The target is the plasmid stabilization system protein ParE from Flavobacterium.

Target sequence: MVFKVFLLPLAKKEINESIDFYESKRKGLGKEFLIHLTSYIKILKVYPHICAIKKLPHYRELPLKKFPFVIIFEISQNEVIVHSVFHTSRNSHKKP

Starting minibinder: MSEAEQREILDEALVAAEEALRASRRGGGGAERARRLRRRFSSFGEDDVQLRELLLEYYIRQVADDPSAQEAVERFRRIMARL

Predicted structure:
């Protein structure tokens, strides 16, 4: 079964901000972040239930390996709704 | 707007982004960058409209301040405004 993944506006904004941040640190690093993130989105398309519910009632988390970010999402029917791509080390108390 | 309509808009935007990369004078690698963009864009599934959008925005920002690419960048922005 393949799930459709939707990025909510906050998640899109956070992704773009992170791409710009990493690109400002090193040319091409923003692209590395984006490509790394897309590999995790592909996991969610096929195996979204691999991530246990972390924040009741419905939120799940999938941490990225190479960057200090977490994908915060929920599963609704055949859809994965990505609420946030959250920076774990700087903004932990502002998690949605 | 349907996913098919969004996909058509992004296909047009891809062409404009490729033209912007080829028009850029930076390092003479514009044709290679355009080929890499198209390859990466095509590797995303049809339901990856939002990831395709993010990819195109990444590449366009690399040449957005290059006067040689400005006409194609402006065309790209007009196309993307339709989303």
């Amino acid at each position: 079964m393949v799930f459709k993944v939707f990025l909510l506006p906050l998640a899109k904004k956070e992704i773009n901000e992170s791409i710009d941040f990493y690109e400002s640190k090193r040319k091409g690093l923003g692209k590395e972040f984006l490509i790394h993130l897309t590999s995790y989105i592909k996991i969610l398309k096929v195996y979204p239930h691999i991530c246990a519910i972390k924040k009741l009632p419905h939120y799940r988390e999938l941490p990225l390996k190479k960057f200090p970010f977490v994908i915060i999402f929920e599963i609704s029917q055949n859809e994965v709704i990505v609420h946030s791509v959250f920076h774990t080390s700087r903004n932990s108390h502002k998690k949605p | 707007m349907s996913e098919a309509e969004q996909r058509e808009i992004l296909d047009e935007a891809l062409v404009a982004a490729e033209e912007a990369l080829r028009a850029s004078r930076r390092g003479g690698g514009g044709a290679e960058r355009a080929r890499r963009l198209r390859r990466r864009f095509s590797s995303f599934g049809e339901d990856d409209v939002q990831l395709r959008e993010l990819l195109l925005e990444y590449y366009i920002r690399q040449v957005a301040d290059d006067p040689s690419a400005q006409e194609a960048v402006e065309r790209f922005r007009r196309i993307m405004a339709r989303l």

All structures and rankings here were predicted by computation, and none was measured.

The first round made the mutation E3R in the binder's first helix, and the variant ranked higher than the starting design. E3 had formed a salt bridge with the target's K4. The arginine gave that up and lay against the target's F6, further along the same strand. Arginine's long side chain and flat, charged tip suit an aromatic neighbor, which may have been worth more than the ion pair. E3R was carried forward.

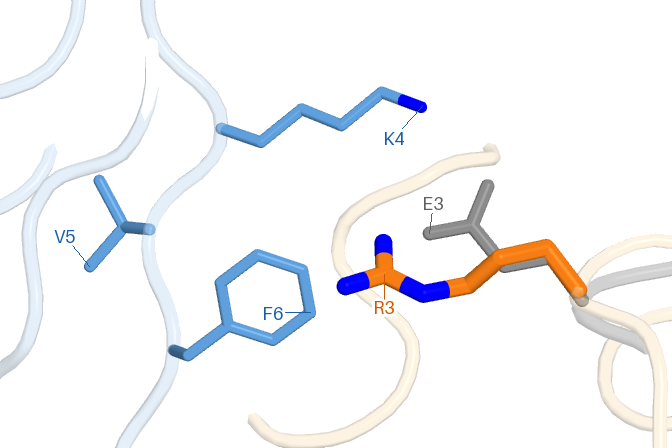
E3R beside the target's K4, V5 and F6, with the old side chain in gray, the new one in orange and target residues in blue. Only one of the repeated predictions is pictured each time, with dashes for its possible hydrogen bonds; only those that persist from model to model count as bonds in the text.

Next came L55M in the binder's third helix, which ranked lower than the best design so far. Both side chains touched the target's L34, but the surroundings shifted. The binder's L51 and Y59 lost their contacts with the target's T38 and K31, respectively, while its R3 and R40 came near the like charges of the target's K4 and K31. The binder's F44 did gain contact with the target's K42. A longer, more flexible methionine may have seated the helix less well, so L55 stayed.

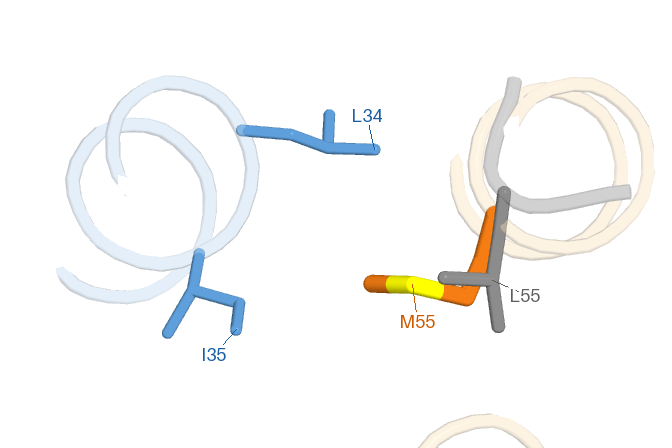
L55M with the target's L34 and I35.

Round three combined Q50M/L51I and ranked far lower. The binder's Q50 had both rested against the target's L7 and hydrogen-bonded to its backbone. Methionine touched the target's V5 and L7 but made no such bond. Next door, L51 had reached the target's T38 and I41, whereas isoleucine reached only T38. The binder's R3 also came off the target's F6, among other shifts. Either mutation could have caused the drop, and neither was kept.

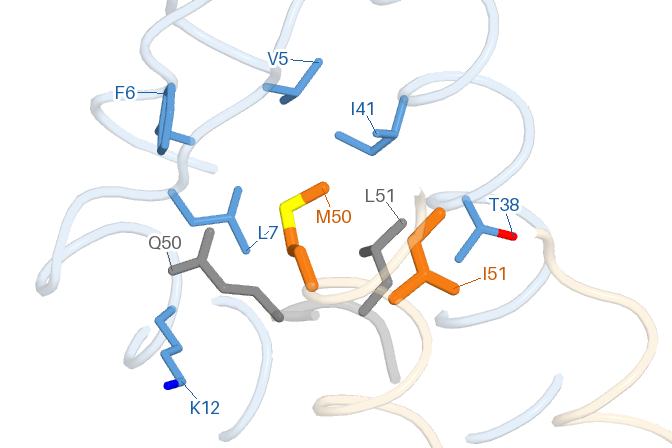
Q50M/L51I among the target's V5, F6, L7, K12, T38 and I41.

With L54S, also in the third helix, the design ranked far lower than the best so far. The leucine had nestled against the target's I15 and L34, and the serine variant could not be placed on the target with confidence. A small polar side chain is probably a poor cover for that hydrophobic patch.

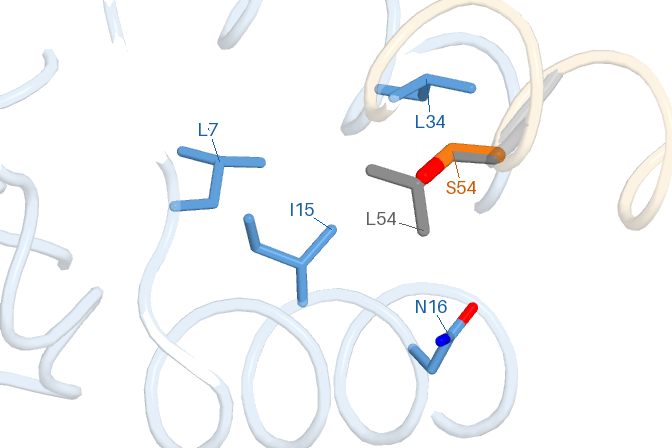
L54S laid onto the earlier design's pose, near the target's L7, I15, N16 and L34.

Q50E, in round five, ranked lower. On paper the glutamate did well: it kept a modelled hydrogen bond to the backbone of the target's L7, touched F6 and L7, and added a salt bridge to the target's K12. Elsewhere, however, the binder's L55 lost the target's L34, and its Y59 lost the target's K31. Those losses, or the cost of holding a charge against the strand, may have outweighed the new ion pair.

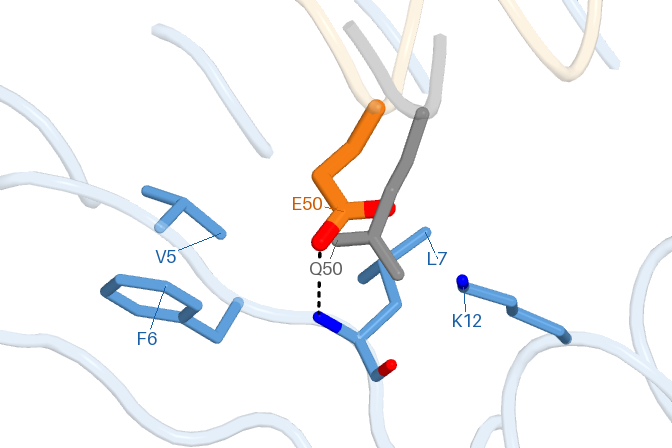
Q50E with the target's V5, F6, L7 and K12.

Round six changed the loop between the binder's second and third helices with F44L/D47I, and the result ranked far lower. Leucine still met the target's T38, as the phenylalanine had. D47 had no consistent partner in the best design so far, and isoleucine only grazed the target's K45. These contacts do not explain so large a fall. The aromatic bulk of F44 or an effect of D47 on loop shape might matter, but the two were not tested separately.

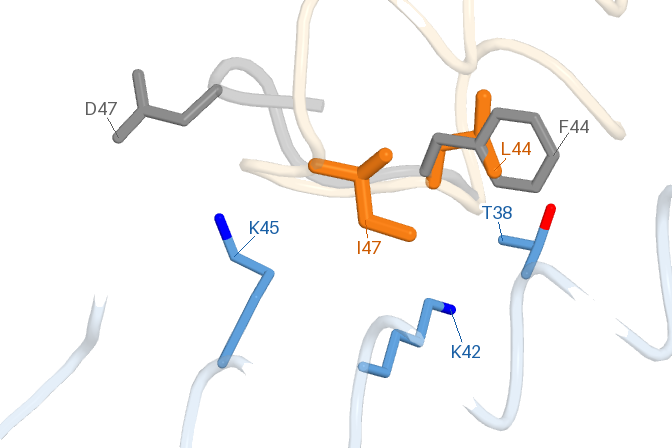
F44L/D47I near the target's T38, K42 and K45, with the old binder laid onto the new pose.

The pair D48V/R61S ranked far lower as well. In the binder's loop, D48 had made a salt bridge with the target's K45, and in its third helix R61 had made one with the target's D20. With both charges removed, the prediction settled on no reliable arrangement of the complex. These ion pairs may help fix the binder's orientation, though the round cannot say which mattered more.

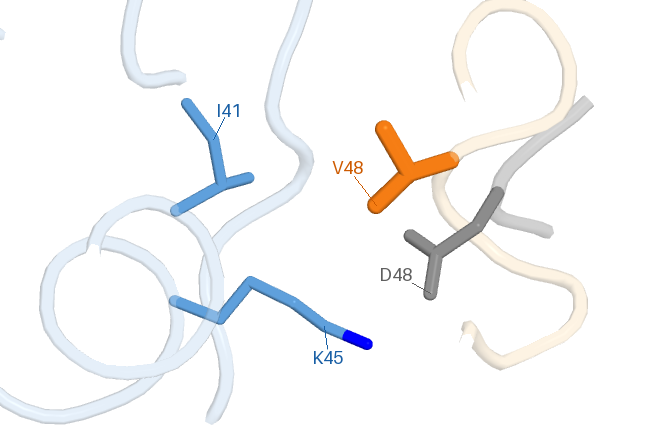
D48V beside the target's I41 and K45.

Round eight tried Q50L, which ranked far below the best design so far. No trustworthy pose emerged, so there were no new contacts to inspect. Leucine is close to glutamine in size, but its side chain cannot hydrogen-bond to the backbone of the target's L7, suggesting that filling the space was not enough.

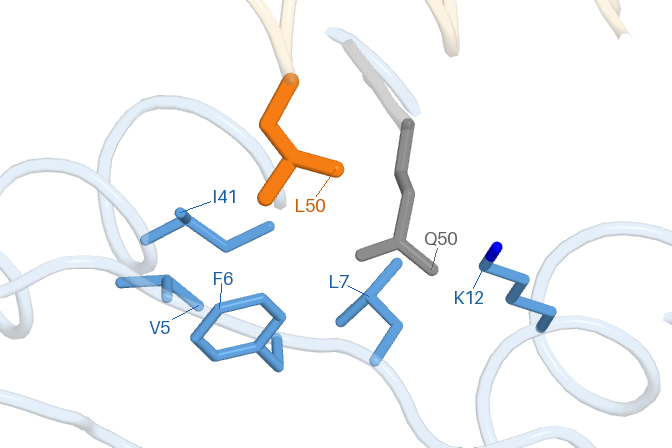
Q50L with the target's V5, F6, L7, K12 and I41.

E53G ranked lower. The glutamate, in the binder's third helix, had paired with the target's K12, and glycine made no lasting contact in its place. Losing the salt bridge is the simplest reading, although glycine also tends to loosen a helix.

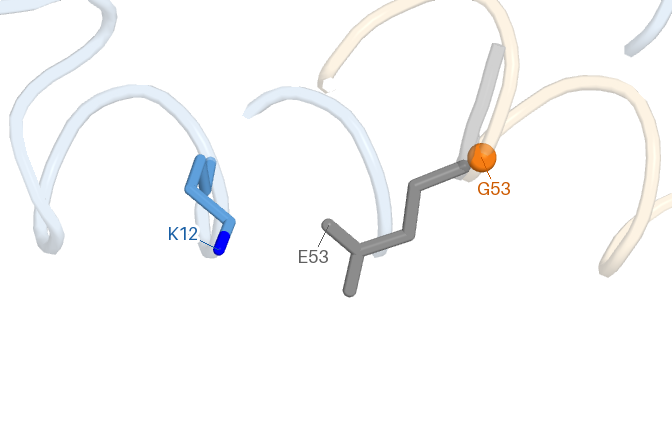
E53G opposite the target's K12.

In round ten, Q50D/E53R also ranked lower than the best design so far. The salt bridge to the target's K12 passed from binder position 53 to the new D50, while R53 only brushed that lysine. The shorter aspartate lost both the packing and the backbone hydrogen bond at the target's L7, and the binder's L54 picked up the target's N16. Keeping a partner for K12 apparently did not make up for leaving the strand, though setting an arginine near the lysine may have cost something too.

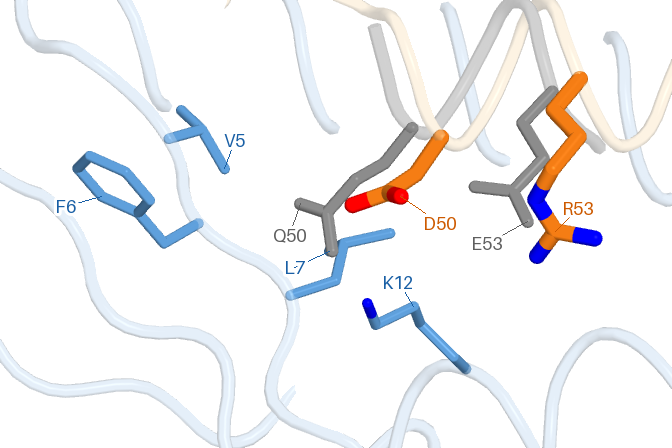
Q50D/E53R with the target's V5, F6, L7 and K12.

Y58H followed, and it ranked far lower. From the binder's third helix, the tyrosine had spanned the target's I19, E23, G30 and K31 and hydrogen-bonded to E23. The histidine variant had no dependable placement. Its smaller, more polar ring probably could not both fill that space and reach the glutamate.

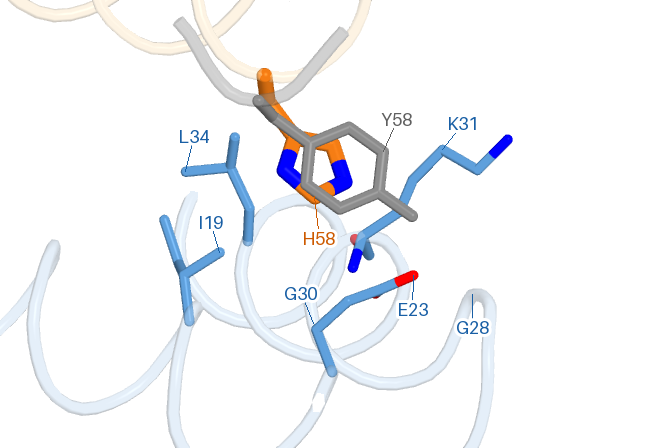
Y58H among the target's I19, E23, G28, G30, K31 and L34.

Round twelve, R40M in the binder's second helix, left the ranking about level. Arginine had leaned on the target's I35, and methionine touched both I35 and the target's K31. Removing a positive charge near a lysine looks sensible, but the wider contact brought no clear benefit, and the mutation was not carried forward.

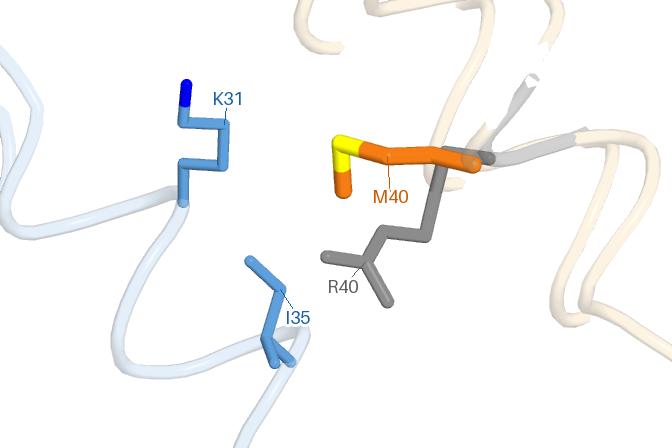
R40M beside the target's K31 and I35.

Q50I ranked far lower than the best design so far. Like methionine before it, isoleucine lay against the target's V5 and L7 without the backbone hydrogen bond. The binder's Y58 also slipped away from the target's G30. Extra hydrophobic contact again seemed a poor trade for a polar link to the strand.

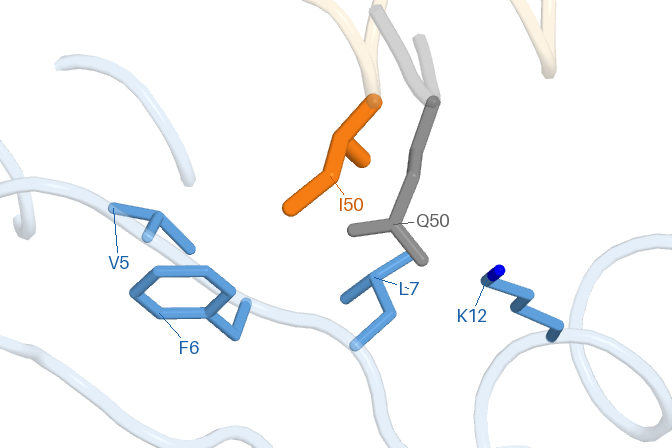
Q50I with the target's V5, F6, L7 and K12.

Round fourteen put Q50K at the same position and ranked far lower. Where glutamine had held the target's L7, the lysine variant gave no convincing docked structure. Lysine can donate hydrogen bonds, but it has a different reach and would bring a positive charge near the target's K12, either of which could have hurt.

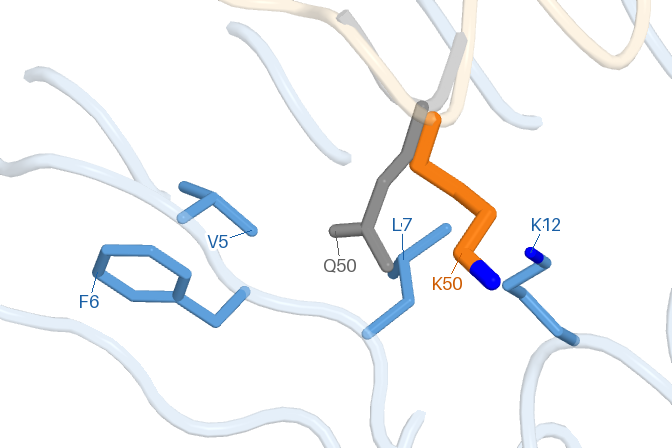
Q50K laid onto the earlier design's pose, near the target's V5, F6, L7 and K12.

With Q50N, the design again ranked far lower. Asparagine touched the target's L7 and K12 but did not bond to the L7 backbone. It carries the same amide as glutamine on a chain one carbon shorter, so reach appears to count along with chemistry. The binder kept Q50.

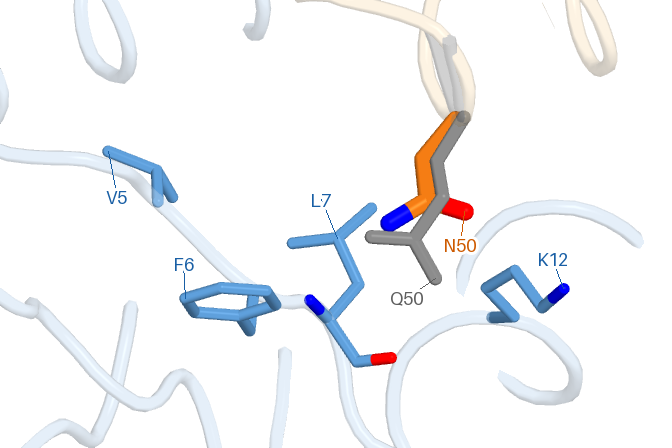
Q50N beside the target's V5, F6, L7 and K12.

Round sixteen paired R36E/L54I, and the variant ranked higher. In the binder's second helix, R36 had no regular contact in the best design so far, and in the starting design it had sat near the like charge of the target's K31. Glutamate formed a salt bridge with that lysine. At binder position 54, isoleucine kept leucine's contacts with the target's I15 and L34, while elsewhere the binder's Y59 lost touch with the target's K31. The charge reversal is the more visible change, but neither mutation was tried alone, so the gain belongs to the pair. Both were carried forward alongside E3R.

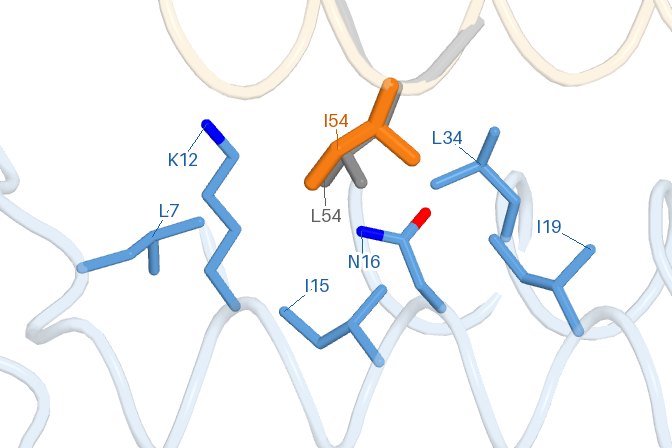
L54I among the target's L7, K12, I15, N16, I19 and L34.

On that new background, I54R ranked far lower. The isoleucine had covered the target's I15 and L34, and with arginine the binder's position became uncertain. Together with the earlier serine, this suggests that the patch needs a medium-sized hydrophobic partner and tolerates neither a small polar nor a long charged one.

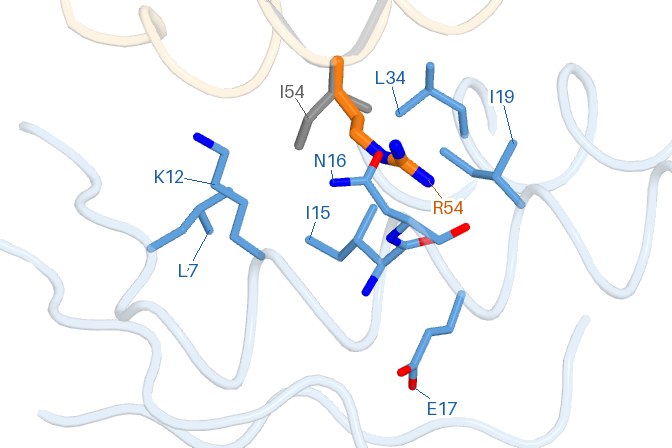
I54R laid onto the earlier design's pose, near the target's L7, K12, I15, N16, E17, I19 and L34.

Q62K, in the binder's third helix, ranked about the same as the best design so far. Glutamine had only skimmed the target's E23, whereas lysine lay against it and formed a salt bridge. The backbone of the binder's S43 also gained a hydrogen bond to the target's K42, and the binder's D48 and Y59 gained packing with the target's K45 and K31. The added contacts do not account for the flat result, although exposed ion pairs often bring little because water competes for both charges. Q62 stayed.

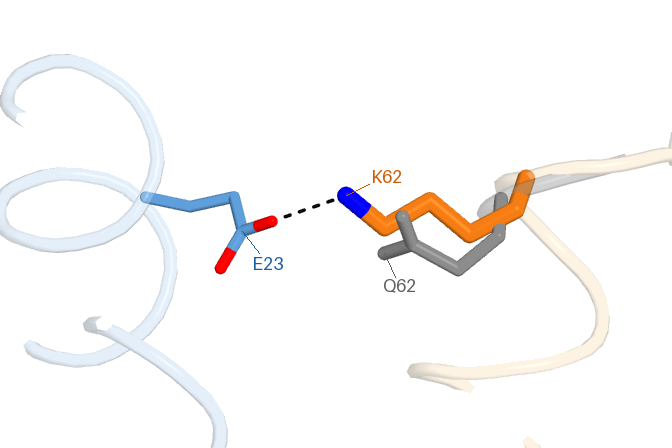
Q62K opposite the target's E23.

Round nineteen tried R40L, which ranked higher and was kept. Where arginine had touched only the target's I35, leucine also met the target's K31. The binder's E36 now packed against that lysine too, its F44 reached the target's L34, and its S43 backbone hydrogen-bonded to the target's K42, while its L51 lost the target's T38. Methionine had reached the same partners from position 40 without a gain, so hydrophobicity alone is not the explanation. Leucine's more compact shape may fit better, or the benefit may depend on R36E/L54I, which the methionine variant lacked.

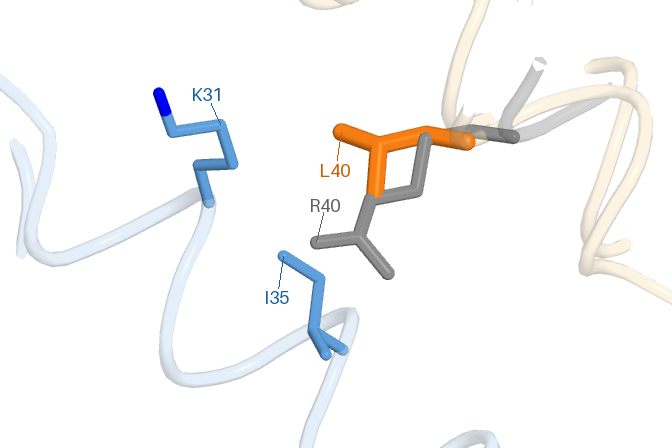
R40L beside the target's K31 and I35.

The best design overall carried E3R/R36E/R40L/L54I. It ranked far higher than the starting design, and its interface was predicted with confidence.

Its sequence: MSRAEQREILDEALVAAEEALRASRRGGGGAERARELRRLFSSFGEDDVQLREILLEYYIRQVADDPSAQEAVERFRRIMARL

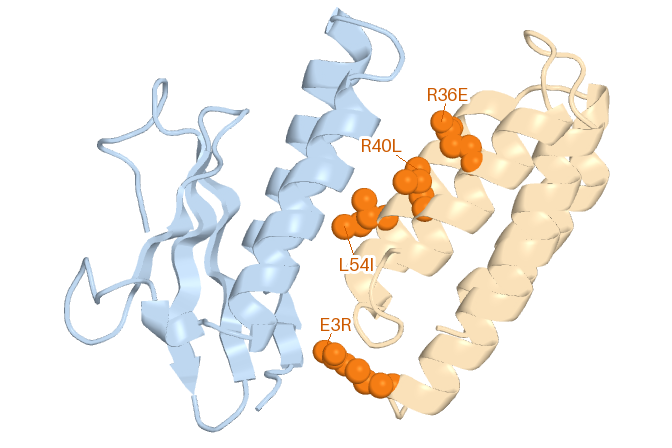
The whole final complex, with the target in pale blue, the binder in pale orange and the side chains that differ from the start as orange spheres.

Against this target, the predictions favor a binder whose third helix carries the center of the interface. Binder position 54 wants leucine or isoleucine over the target's I15 and L34, supported by the binder's L51 on the target's I41 and its L55 on the target's L34. Position 58 favors tyrosine, which can lie across the target's I19 and K31 while hydrogen-bonding to E23. Position 50 favors glutamine, a neutral amide long enough to reach the backbone of the target's L7. Every variant that replaced it ranked lower, with the acidic ones falling least.

Around that center, the predictions favor complementary charges: the binder's E36, D48 and E53 facing the target's K31, K45 and K12, and its R61 facing the target's D20. They also favor arginine at binder position 3 against the target's F6 and, at least alongside E36 and I54, leucine at position 40 against the target's K31 and I35. The binder's loop is best left with F44 and D47, since changing them together was costly. The things to avoid are polar or charged side chains at binder position 54, hydrophobic, shortened or charged ones at 50, histidine at 58, methionine at 55 and glycine at 53. An extra modelled salt bridge is not enough reason to keep a mutation, as neither Q50E nor Q62K ranked higher for having one.